# Designing an antibody Fv against a LexA family regulator

A surface that mixes exposed hydrophobic side chains with charged and polar ones poses a double problem: a binder must cover the first without leaving the second buried and unpaired. Our target, from a Sphingomonas LexA family transcriptional regulator, presents such a surface.

Target sequence: MPGFIFDRELVRSRMQEKGVNRSDLAKGVGLPHASAVSKIFNGERAVKVDEAARIYDFLDLRQVEGTGVRSIPIIGLAAAGNWRDAIAMPLGQMVIPDHLTGDRAFAIEVKGDSMNLLIDDGGWVAIDPEDQVLKAGKCYLIQNDEFGVTVKRYMSKPARFEPVSDNPEHKAFEVTDVRYHILGRVVWKGEPL

Starting Fv: VH: QVQLQQSGAELVKPGASVKISCKASGVTSTGYEMNWVKQRPGKGLEWIGQINPYDGAANYNGKFKGKATLTADKSSSTAYMQLSSLSSEDSAVYFCARYTSPPFYNAMEYWGQGTSVTVSS VL: DIQMTQTTSSLSASLGDRVTISCRASQDVKNYLNWYQQKPDGTVKLLIYYADELASGVPSRFSGSGSGTDYSLTISNLEQEDIATYFCQQDWYWPTTFGGGTKLEIK

Folding the sequences together gives this model.
């Protein structure tokens, strides 16, 4: 996807000019609710490239190519239950394409072989915490009391999480059998060679 | 703004079934799970289960397996709960509720108005 | 299943008071502890999530505290509209479970 600059001030000004409120905008561009629009303007939620394009089209604005990258915090997996503090004190920064996800994205460092079909030990994965819609074939950062925090691929028919690992010790489970919390969708990865 | 509108009150006989609806509006995404909660008079709240409206996958509290069946119609943004083999223990107010998606810490931010089900002989 | 206990089922207080409602889990729920308000007309509203985070649009006179198994909701400067029943919820374990509720009345 080409780079894209989402100019919040331009969008806000055009909405005022056209008499479009945040509810109208959300409805017109397929956002889940007016508060998603508010979070975008407050910087609490990043705007996705396809969302930005739909917003510009709805408001008759011309798209402008962006710079392409930004930094996101790397947080530790041991932060389960303390995610607020971990985000406030990150382990480092990771660079990602800036059109992939919103401002709330974070990265985790991969430890071990639990996701070695996706990325090896010592790499990083970027997570969009605002994308919790389970779609078959997509990978998600999930947690529970049994396995802790890990990445798995969601599949349908039956609805289940599958390991992204060639190590048979990592098991699939059906969503009906095991409690889980979705922390967000995996949207990017990086690893040293 | 998300709003959840439930179907109206039901008066039913023991042994019958009832189906309650919950229509979401103000949201263009259908991917957030719809939850169902039971409240008997003078009792606390009991979670019944949740359904993924995108693919219809449902998870149930074991106490309600065989009692409740959750379904969803993605095209109308409507979730349903059917209660079968009704008895006096099923007389309650039933809520649909939807989680919000703040990072890491989800809670039932949006609640329907409740549907009263009365089972009387 | 995780038992959530609110030992006080009913509480009377005066306008302007500070009240504290307790909630105890049968085991550590990792601060996945939410508070809800149910008004007399039956409508339910989220107040607090993750033990101490204030939900959007909730007045700052509401606050949450606690960790592990012991949690509290505090309402400072009690107002007439705070007449309601208050429920805690743990959302770490399956099934998610609620306390029995604490009904708050104004003297």
């Amino acid at each position: 996807m080409p780079g894209f600059i989402f100019d919040r001030e331009l969008v806000r000004s055009r909405m005022q000019e056209k008499g479009v409120n945040r509810s109208d905008l959300a409805k017109g561009v397929g956002l889940p609710h007016a508060s998603a629009v508010s979070k975008i303007f407050n910087g609490e939620r990043a705007v996705k490239v396809d969302e930005a394009a739909r917003i510009y089209d709805f408001l008759d604005l011309r798209q402008v190519e962006g710079t392409g990258v930004r930094s996101i915090p790397i947080i530790g997996l041991a932060a389960a239950g303390n995610w607020r503090d971990a985000i406030a004190m990150p382990l480092g920064q990771m660079v990602i394409p800036d059109h992939l996800t919103g401002d709330r994205a974070f990265a985790i460092e991969v430890k071990g072989d639990s996701m070695n079909l996706l990325i090896d030990d010592g790499g990083w994965v970027a997570i969009d915490p605002e994308d919790q819609v389970l779609k078959a074939g997509k990978c998600y950062l999930i947690q529970n009391d049994e396995f802790g925090v890990t990445v798995k691929r969601y599949m349908s028919k039956p609805a289940r999480f599958e390991p992204v690992s060639d190590n048979p010790e990592h098991k699939a489970f059906e969503v009906t059998d095991v409690r889980y919390h979705i922390l967000g969708r995996v949207v990017w990865k990086g690893e040293p060679l | 703004q998300v709003q959840l509108q439930q179907s109206g009150a039901e008066l039913v006989k023991p042994g019958a079934s009832v189906k309650i609806s919950c229509k979401a509006s103000g949201v263009t995404s259908t991917g957030y799970e719809m939850n169902w909660v039971k409240q008997r008079p003078g009792k606390g709240l009991e979670w019944i289960g949740q359904i993924n409206p995108y693919d219809g996958a449902a998870n149930y509290n074991g106490k309600f397996k065989g009692k409740a069946t959750l379904t969803a119609d993605k095209s109308s943004s409507t979730a349903y709960m059917q209660l079968s083999s009704l008895s006096s223990e099923d007389s309650a107010v039933y809520f649909c509720a939807r989680y919000t998606s703040p990072p890491f810490y989800n809670a039932m931010e949006y609640w329907g108005q409740g549907t009263s089900v009365t089972v009387s002989s | 299943d995780i038992q959530m206990t609110q030992t006080t089922s009913s509480l009377s207080a005066s306008l302007g008071d500070r009240v504290t409602i307790s909630c105890r889990a049968s085991q550590d729920v990792k601060n996945y502890l939410n508070w809800y308000q149910q008004k007399p007309d039956g409508t339910v509203k989220l107040l607090i999530y993750y033990a101490d985070e204030l939900a959007s649009g909730v007045p700052s006179r509401f606050s949450g505290s606690g960790s592990g198994t012991d949690y509290s909701l505090t309402i400072s400067n009690l107002e007439q509209e705070d007449i309601a029943t208050y429920f805690c919820q743990q959302d770490w374990y399956w099934p998610t479970t609620f306390g029995g509720g604490t009904k708050l009345e104004i003297k």

All structures and outcomes here are computed, with binding judged from predicted complexes rather than measured. H: and L: mark the binder's heavy and light chains, each numbered sequentially; target residues have no prefix. Each step is compared with the reference, the best design so far.

## Step 1. H:Y54L/L:D91G

H:Y54 in CDR-H2 rests against K135. L:D91 in CDR-L3 forms a salt bridge with R179 and backbone hydrogen bonds to R179 and H181. Do these changes improve binding, or are they a liability?

Result: They are a large predicted liability. No reliable complex emerges. Losing the charge pair is a plausible cause, though the changes are not tested separately.

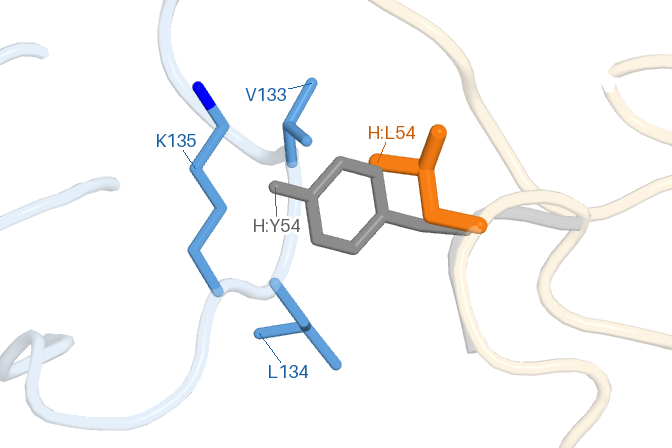
H:Y54L overlaid on the earlier pose near V133, L134 and K135, with the old side chain gray, the new orange and target residues blue. Only one of the repeated predictions is pictured each time, with dashes for its possible hydrogen bonds; only those that persist from model to model count as bonds in the text.

## Step 2. H:G31L/H:A57L

H:G31 in CDR-H1 grazes V133, while H:A57 in CDR-H2 grazes Y154, A159 and V175. Would we regret ordering this variant?

Result: Probably; predicted binding is far worse. The binder finds no convincing placement, so one or both sites may lack room for leucine.

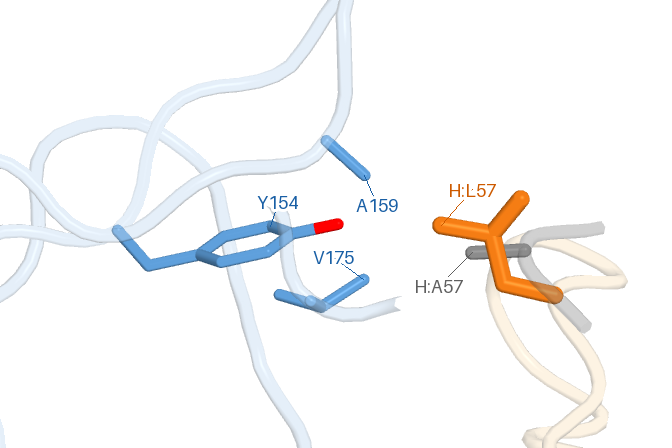
H:A57L with Y154, A159 and V175.

## Step 3. H:N106Q

H:N106 in CDR-H3 hydrogen-bonds to Q132. Does a longer amide make a better binder than the reference?

Result: Yes, it is predicted to bind better and becomes the reference. Glutamine only brushes Q132 and I182, so the contacts do not explain the gain.

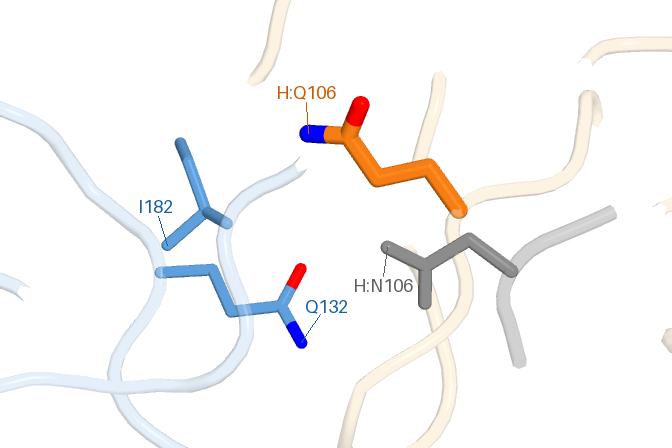
H:N106Q with Q132 and I182.

## Step 4. H:Y54D/L:E53D

H:Y54 lies against K135, and L:E53 in CDR-L2 forms a salt bridge with R84. Could these aspartates boost binding?

Result: Yes, predicted binding improves, and both changes enter the reference. L:D53 keeps the salt bridge, while H:D54 just grazes L134. L:Y32 and L:Y50 now meet W83 as H:Y105 leaves it. The shorter acid may draw the light chain closer, but either change could be responsible.

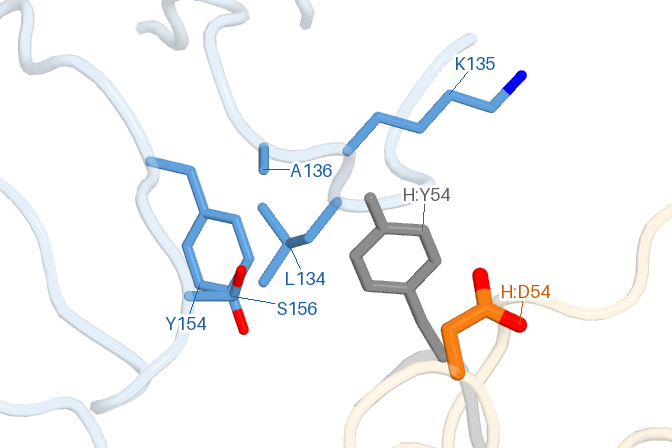
H:Y54D with L134, K135 and Y154.

## Step 5. H:P103L/L:W94L

H:P103 in CDR-H3 nestles against R104, P129 and E130. L:W94 in CDR-L3 covers V178 and R179. How do two leucines affect binding?

Result: Negatively, by prediction. H:L103 loses P129, and L:L94 trades V178 for D177. Despite new CDR-H2 contacts, H:F104 loses F106 and its backbone hydrogen bond with P129. Proline's rigidity, tryptophan's breadth or both may be missed.

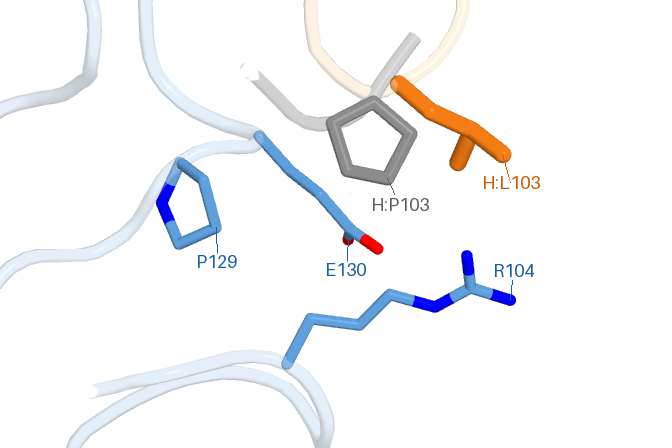
H:P103L with R104, P129 and E130.

## Step 6. H:E33Y

H:E33 in CDR-H1 lightly contacts L134 and Y180. Is tyrosine an improvement or a liability?

Result: It is a predicted liability. The ring settles against L134 and I182, and H:Y105 and H:Q106 gain hydrogen bonds, but H:S101, H:P103 and H:F104 lose contacts with Q132, E130 and P129. The added bulk may displace CDR-H3, costing more than it earns.

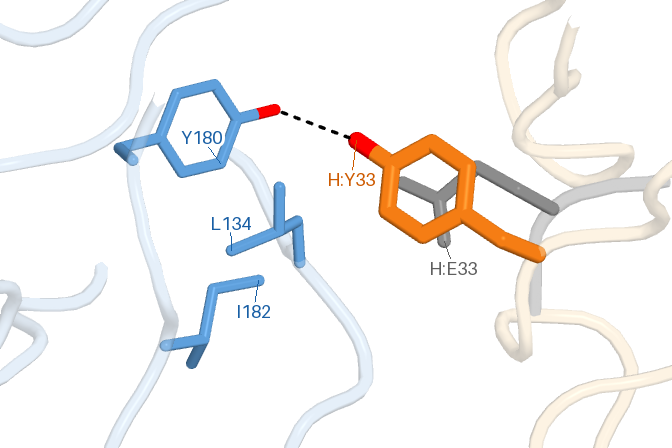
H:E33Y with L134, Y180 and I182.

## Step 7. H:S101Q/L:W94F

H:S101 in CDR-H3 sits against Q132, and L:W94 against V178 and R179. Is this an order we would regret?

Result: Probably; predicted binding falls. H:Q101 finds no lasting partner, while L:F94 keeps both contacts and adds D177. The H:F104 backbone bond disappears, and L:Y32 and L:Y50 leave W83, suggesting a less favorable fit across the interface.

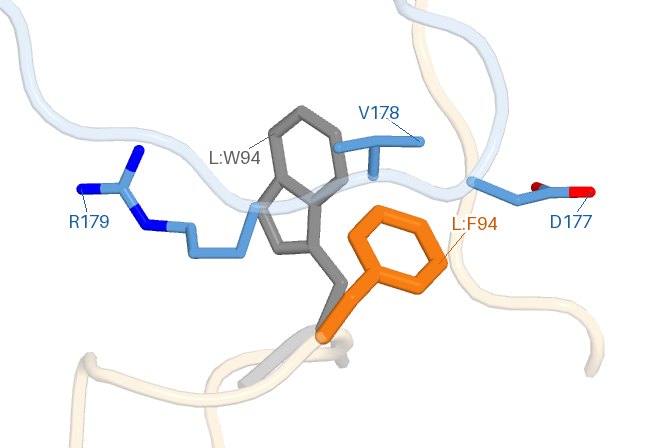
L:W94F with D177, V178 and R179, the old binder overlaid on the new pose.

## Step 8. H:P102I/L:K30N

H:P102 in CDR-H3 skims P129 and Q132, and L:K30 in CDR-L1 skims D145. Does this variant outperform the reference?

Result: Yes, it is the better predicted binder and becomes the reference. H:I102 makes a backbone hydrogen bond to Q132, and H:S101 bonds to the E130 backbone. L:N30 grazes Q143, while L:W92 and L:Y93 lose hydrogen bonds to D145. Replacing proline frees a backbone NH, which may help, although neither change is isolated.

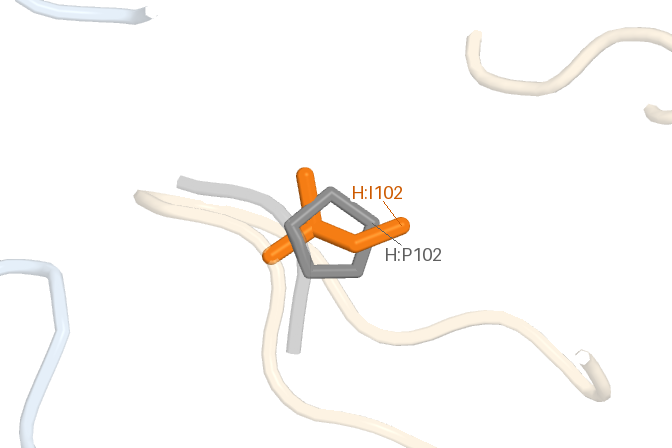
H:P102I, the old binder overlaid on the new pose, with no target residue near enough to draw.

## Step 9. L:Y93S/L:W94F

In CDR-L3, L:Y93 leans on D145, and L:W94 on V178 and R179. Could smaller side chains boost binding?

Result: No, predicted binding drops sharply. Serine only brushes D145 and R179. L:F94 keeps its partners and, along with H:N59 and H:K65, engages D177, but heavy-chain contacts with V133, Y154 and V175 vanish. Trimming both aromatics may let the binder slip.

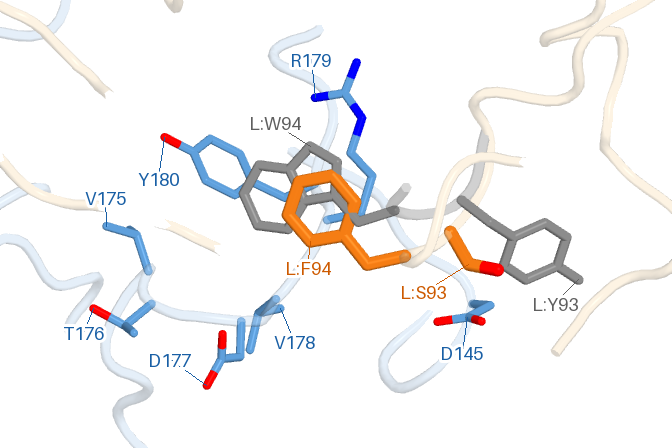
L:Y93S/L:W94F with D145, D177, V178 and R179.

## Step 10. H:Y32K

H:Y32 in CDR-H1 covers V133. What is the impact of lysine here?

Result: Strongly negative, in the prediction. Lysine hardly reaches Q132 and V133, and H:S101, H:I102 and H:Y105 lose hydrogen bonds to E130 and Q132. The ring probably both shields the valine and braces CDR-H3, which a flexible, charged chain does poorly.

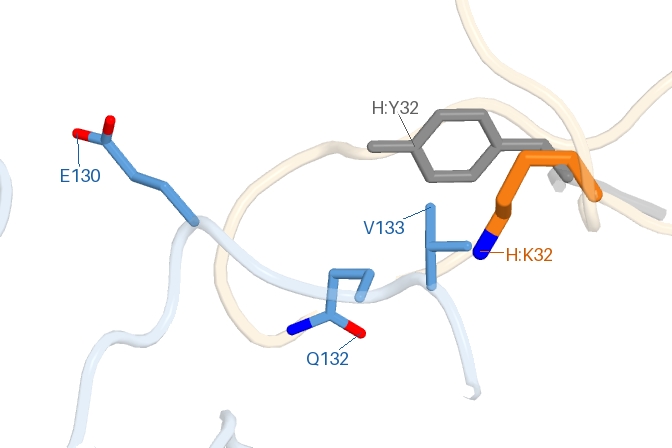
H:Y32K with E130, Q132 and V133.

## Step 11. L:D91E/L:W92I

L:D91 pairs with R179. L:W92 spans Q143, N144, D145 and H181, and makes a backbone hydrogen bond to H181. Do these changes help or hinder?

Result: They greatly hinder predicted binding, leaving no dependable complex. Glutamate keeps the charge but may overreach, and isoleucine probably cannot cover what tryptophan does.

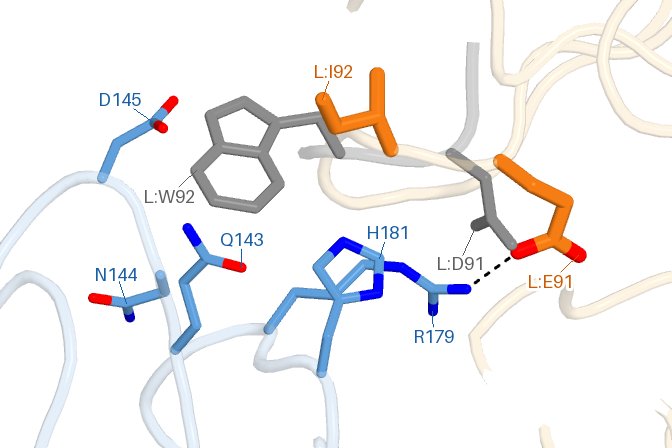
L:D91E/L:W92I with Q143, N144, D145, R179 and H181.

## Step 12. L:W94D

L:W94 lies across V178 and R179. Would we regret putting an acid beside this arginine?

Result: Probably; predicted binding is far worse, with no trustworthy pose. R179 already has L:D91 as a partner, so this position seems to need a broad nonpolar face more than another charge.

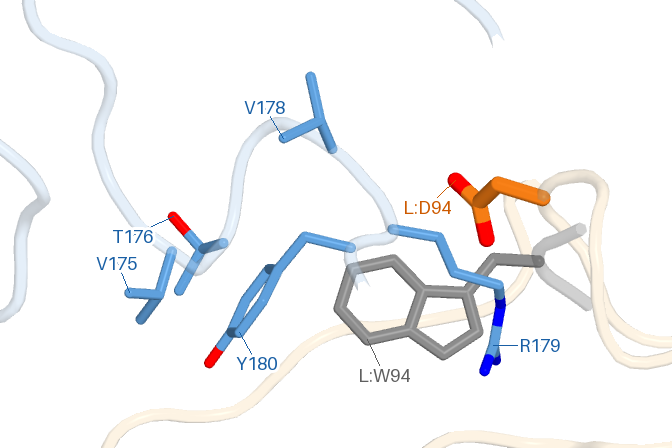
L:W94D with V178, R179 and Y180.

## Step 13. H:S101Y/L:N30H

H:S101 hydrogen-bonds to the E130 backbone, and L:N30 grazes Q143. Do two rings make a better binder?

Result: No, a much poorer one by prediction. H:Y101 contacts Q132 and V133, and L:H30 meets A80. New light-chain hydrogen bonds form, but the serine's bond and the H:F104 backbone bond are lost, and L:Y32 and L:Y50 leave W83. This echoes step 7, hinting that H:101 should stay small.

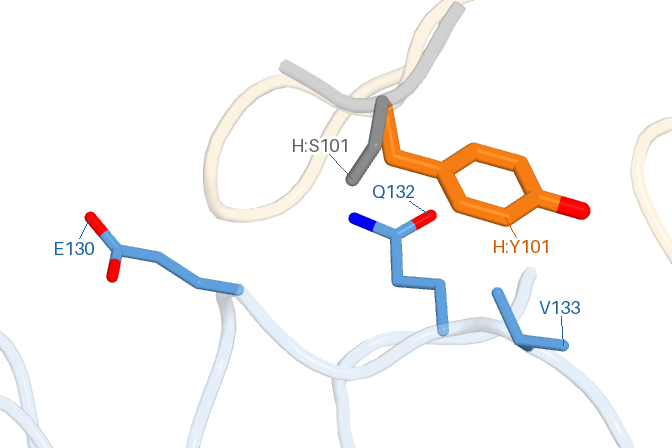
H:S101Y with E130, Q132 and V133.

## Step 14. H:P103F/L:W94V

H:P103 fits against R104, P129 and E130, and L:W94 against V178 and R179. Could this pair strengthen binding?

Result: No, predicted binding weakens greatly, and no credible complex forms. Phenylalanine may distort CDR-H3, while valine may leave too little surface in CDR-L3.

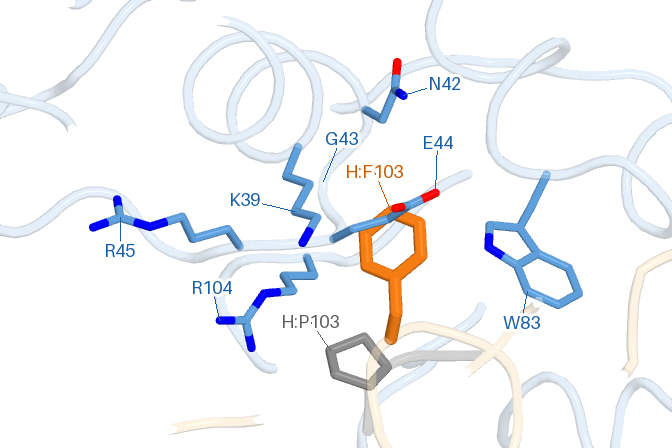
H:P103F overlaid on the earlier pose, with R45, W83 and R104 among the target residues.

## Step 15. H:P103K/L:Y50F

H:P103 contacts R104, P129 and E130, while L:Y50 in CDR-L2 rests on W83 and R84. How do these changes affect binding?

Result: The predicted effect is negative, and the binder shifts. H:K103 only skims P129, E130 and Q132, and L:F50 just grazes R84. H:F104 moves onto R104 and E130, while contacts with V133, Y154 and V175 disappear. Losing proline's constraint or tyrosine's hydroxyl could underlie the move.

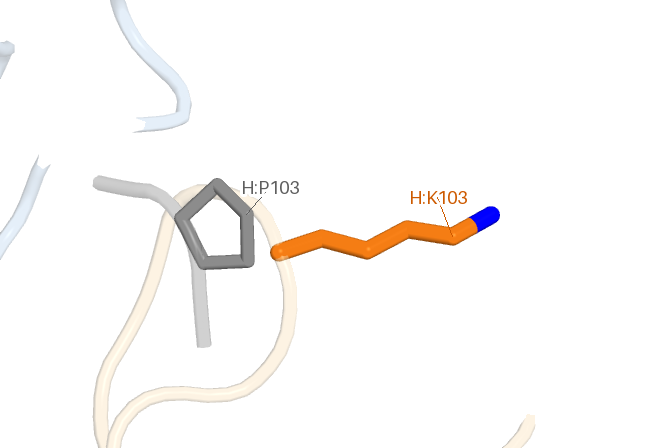
H:P103K, the old binder overlaid on the new pose, with no target residue near enough to draw.

## What this target wants from a binder

The best design comes from step 8 and carries H:Y54D/H:P102I/H:N106Q/L:K30N/L:E53D. It is predicted to bind far better than the starting Fv, with a confidently modelled interface.

Final Fv: VH: QVQLQQSGAELVKPGASVKISCKASGVTSTGYEMNWVKQRPGKGLEWIGQINPDDGAANYNGKFKGKATLTADKSSSTAYMQLSSLSSEDSAVYFCARYTSIPFYQAMEYWGQGTSVTVSS VL: DIQMTQTTSSLSASLGDRVTISCRASQDVNNYLNWYQQKPDGTVKLLIYYADDLASGVPSRFSGSGSGTDYSLTISNLEQEDIATYFCQQDWYWPTTFGGGTKLEIK

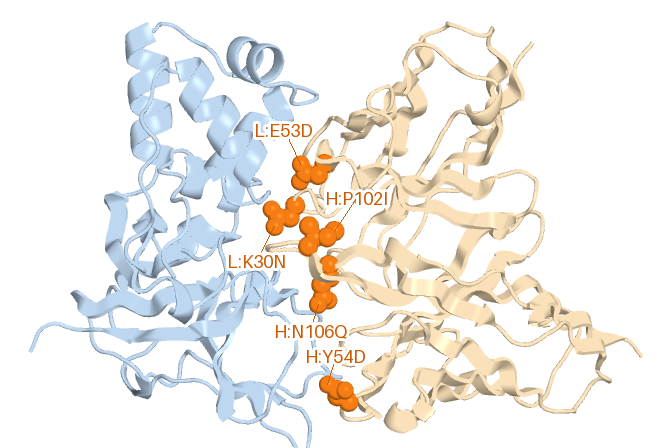
The final complex, with the target pale blue, the binder pale orange and side chains that differ from the start as orange spheres.

The predictions favor aromatic cover: H:Y32 on V133, L:W92 on Q143 through D145 and H181, L:Y93 on D145, and L:W94 on V178 and R179. H:F104, H:Y105, L:Y32 and L:Y50 surround W83. The arginines take short acids, with L:D52 and L:D53 at R84 and L:D91 at R179.

They also favor a CDR-H3 that hydrogen-bonds along P129, E130 and Q132, with a small serine at H:101, isoleucine at H:102, proline at H:103 and glutamine at H:106. In CDR-H2, H:D55 and H:N59 add hydrogen bonds to Y154 and the V175 backbone.

The clearest things to avoid, each tested alone, are lysine at H:32, tyrosine at H:33 and aspartate at L:94. Paired changes also caution against enlarging H:31, H:57 or H:101, replacing H:P103 or L:D91, and shrinking the CDR-L3 aromatics. In these predictions, a new local contact seldom pays when it disturbs the fit elsewhere.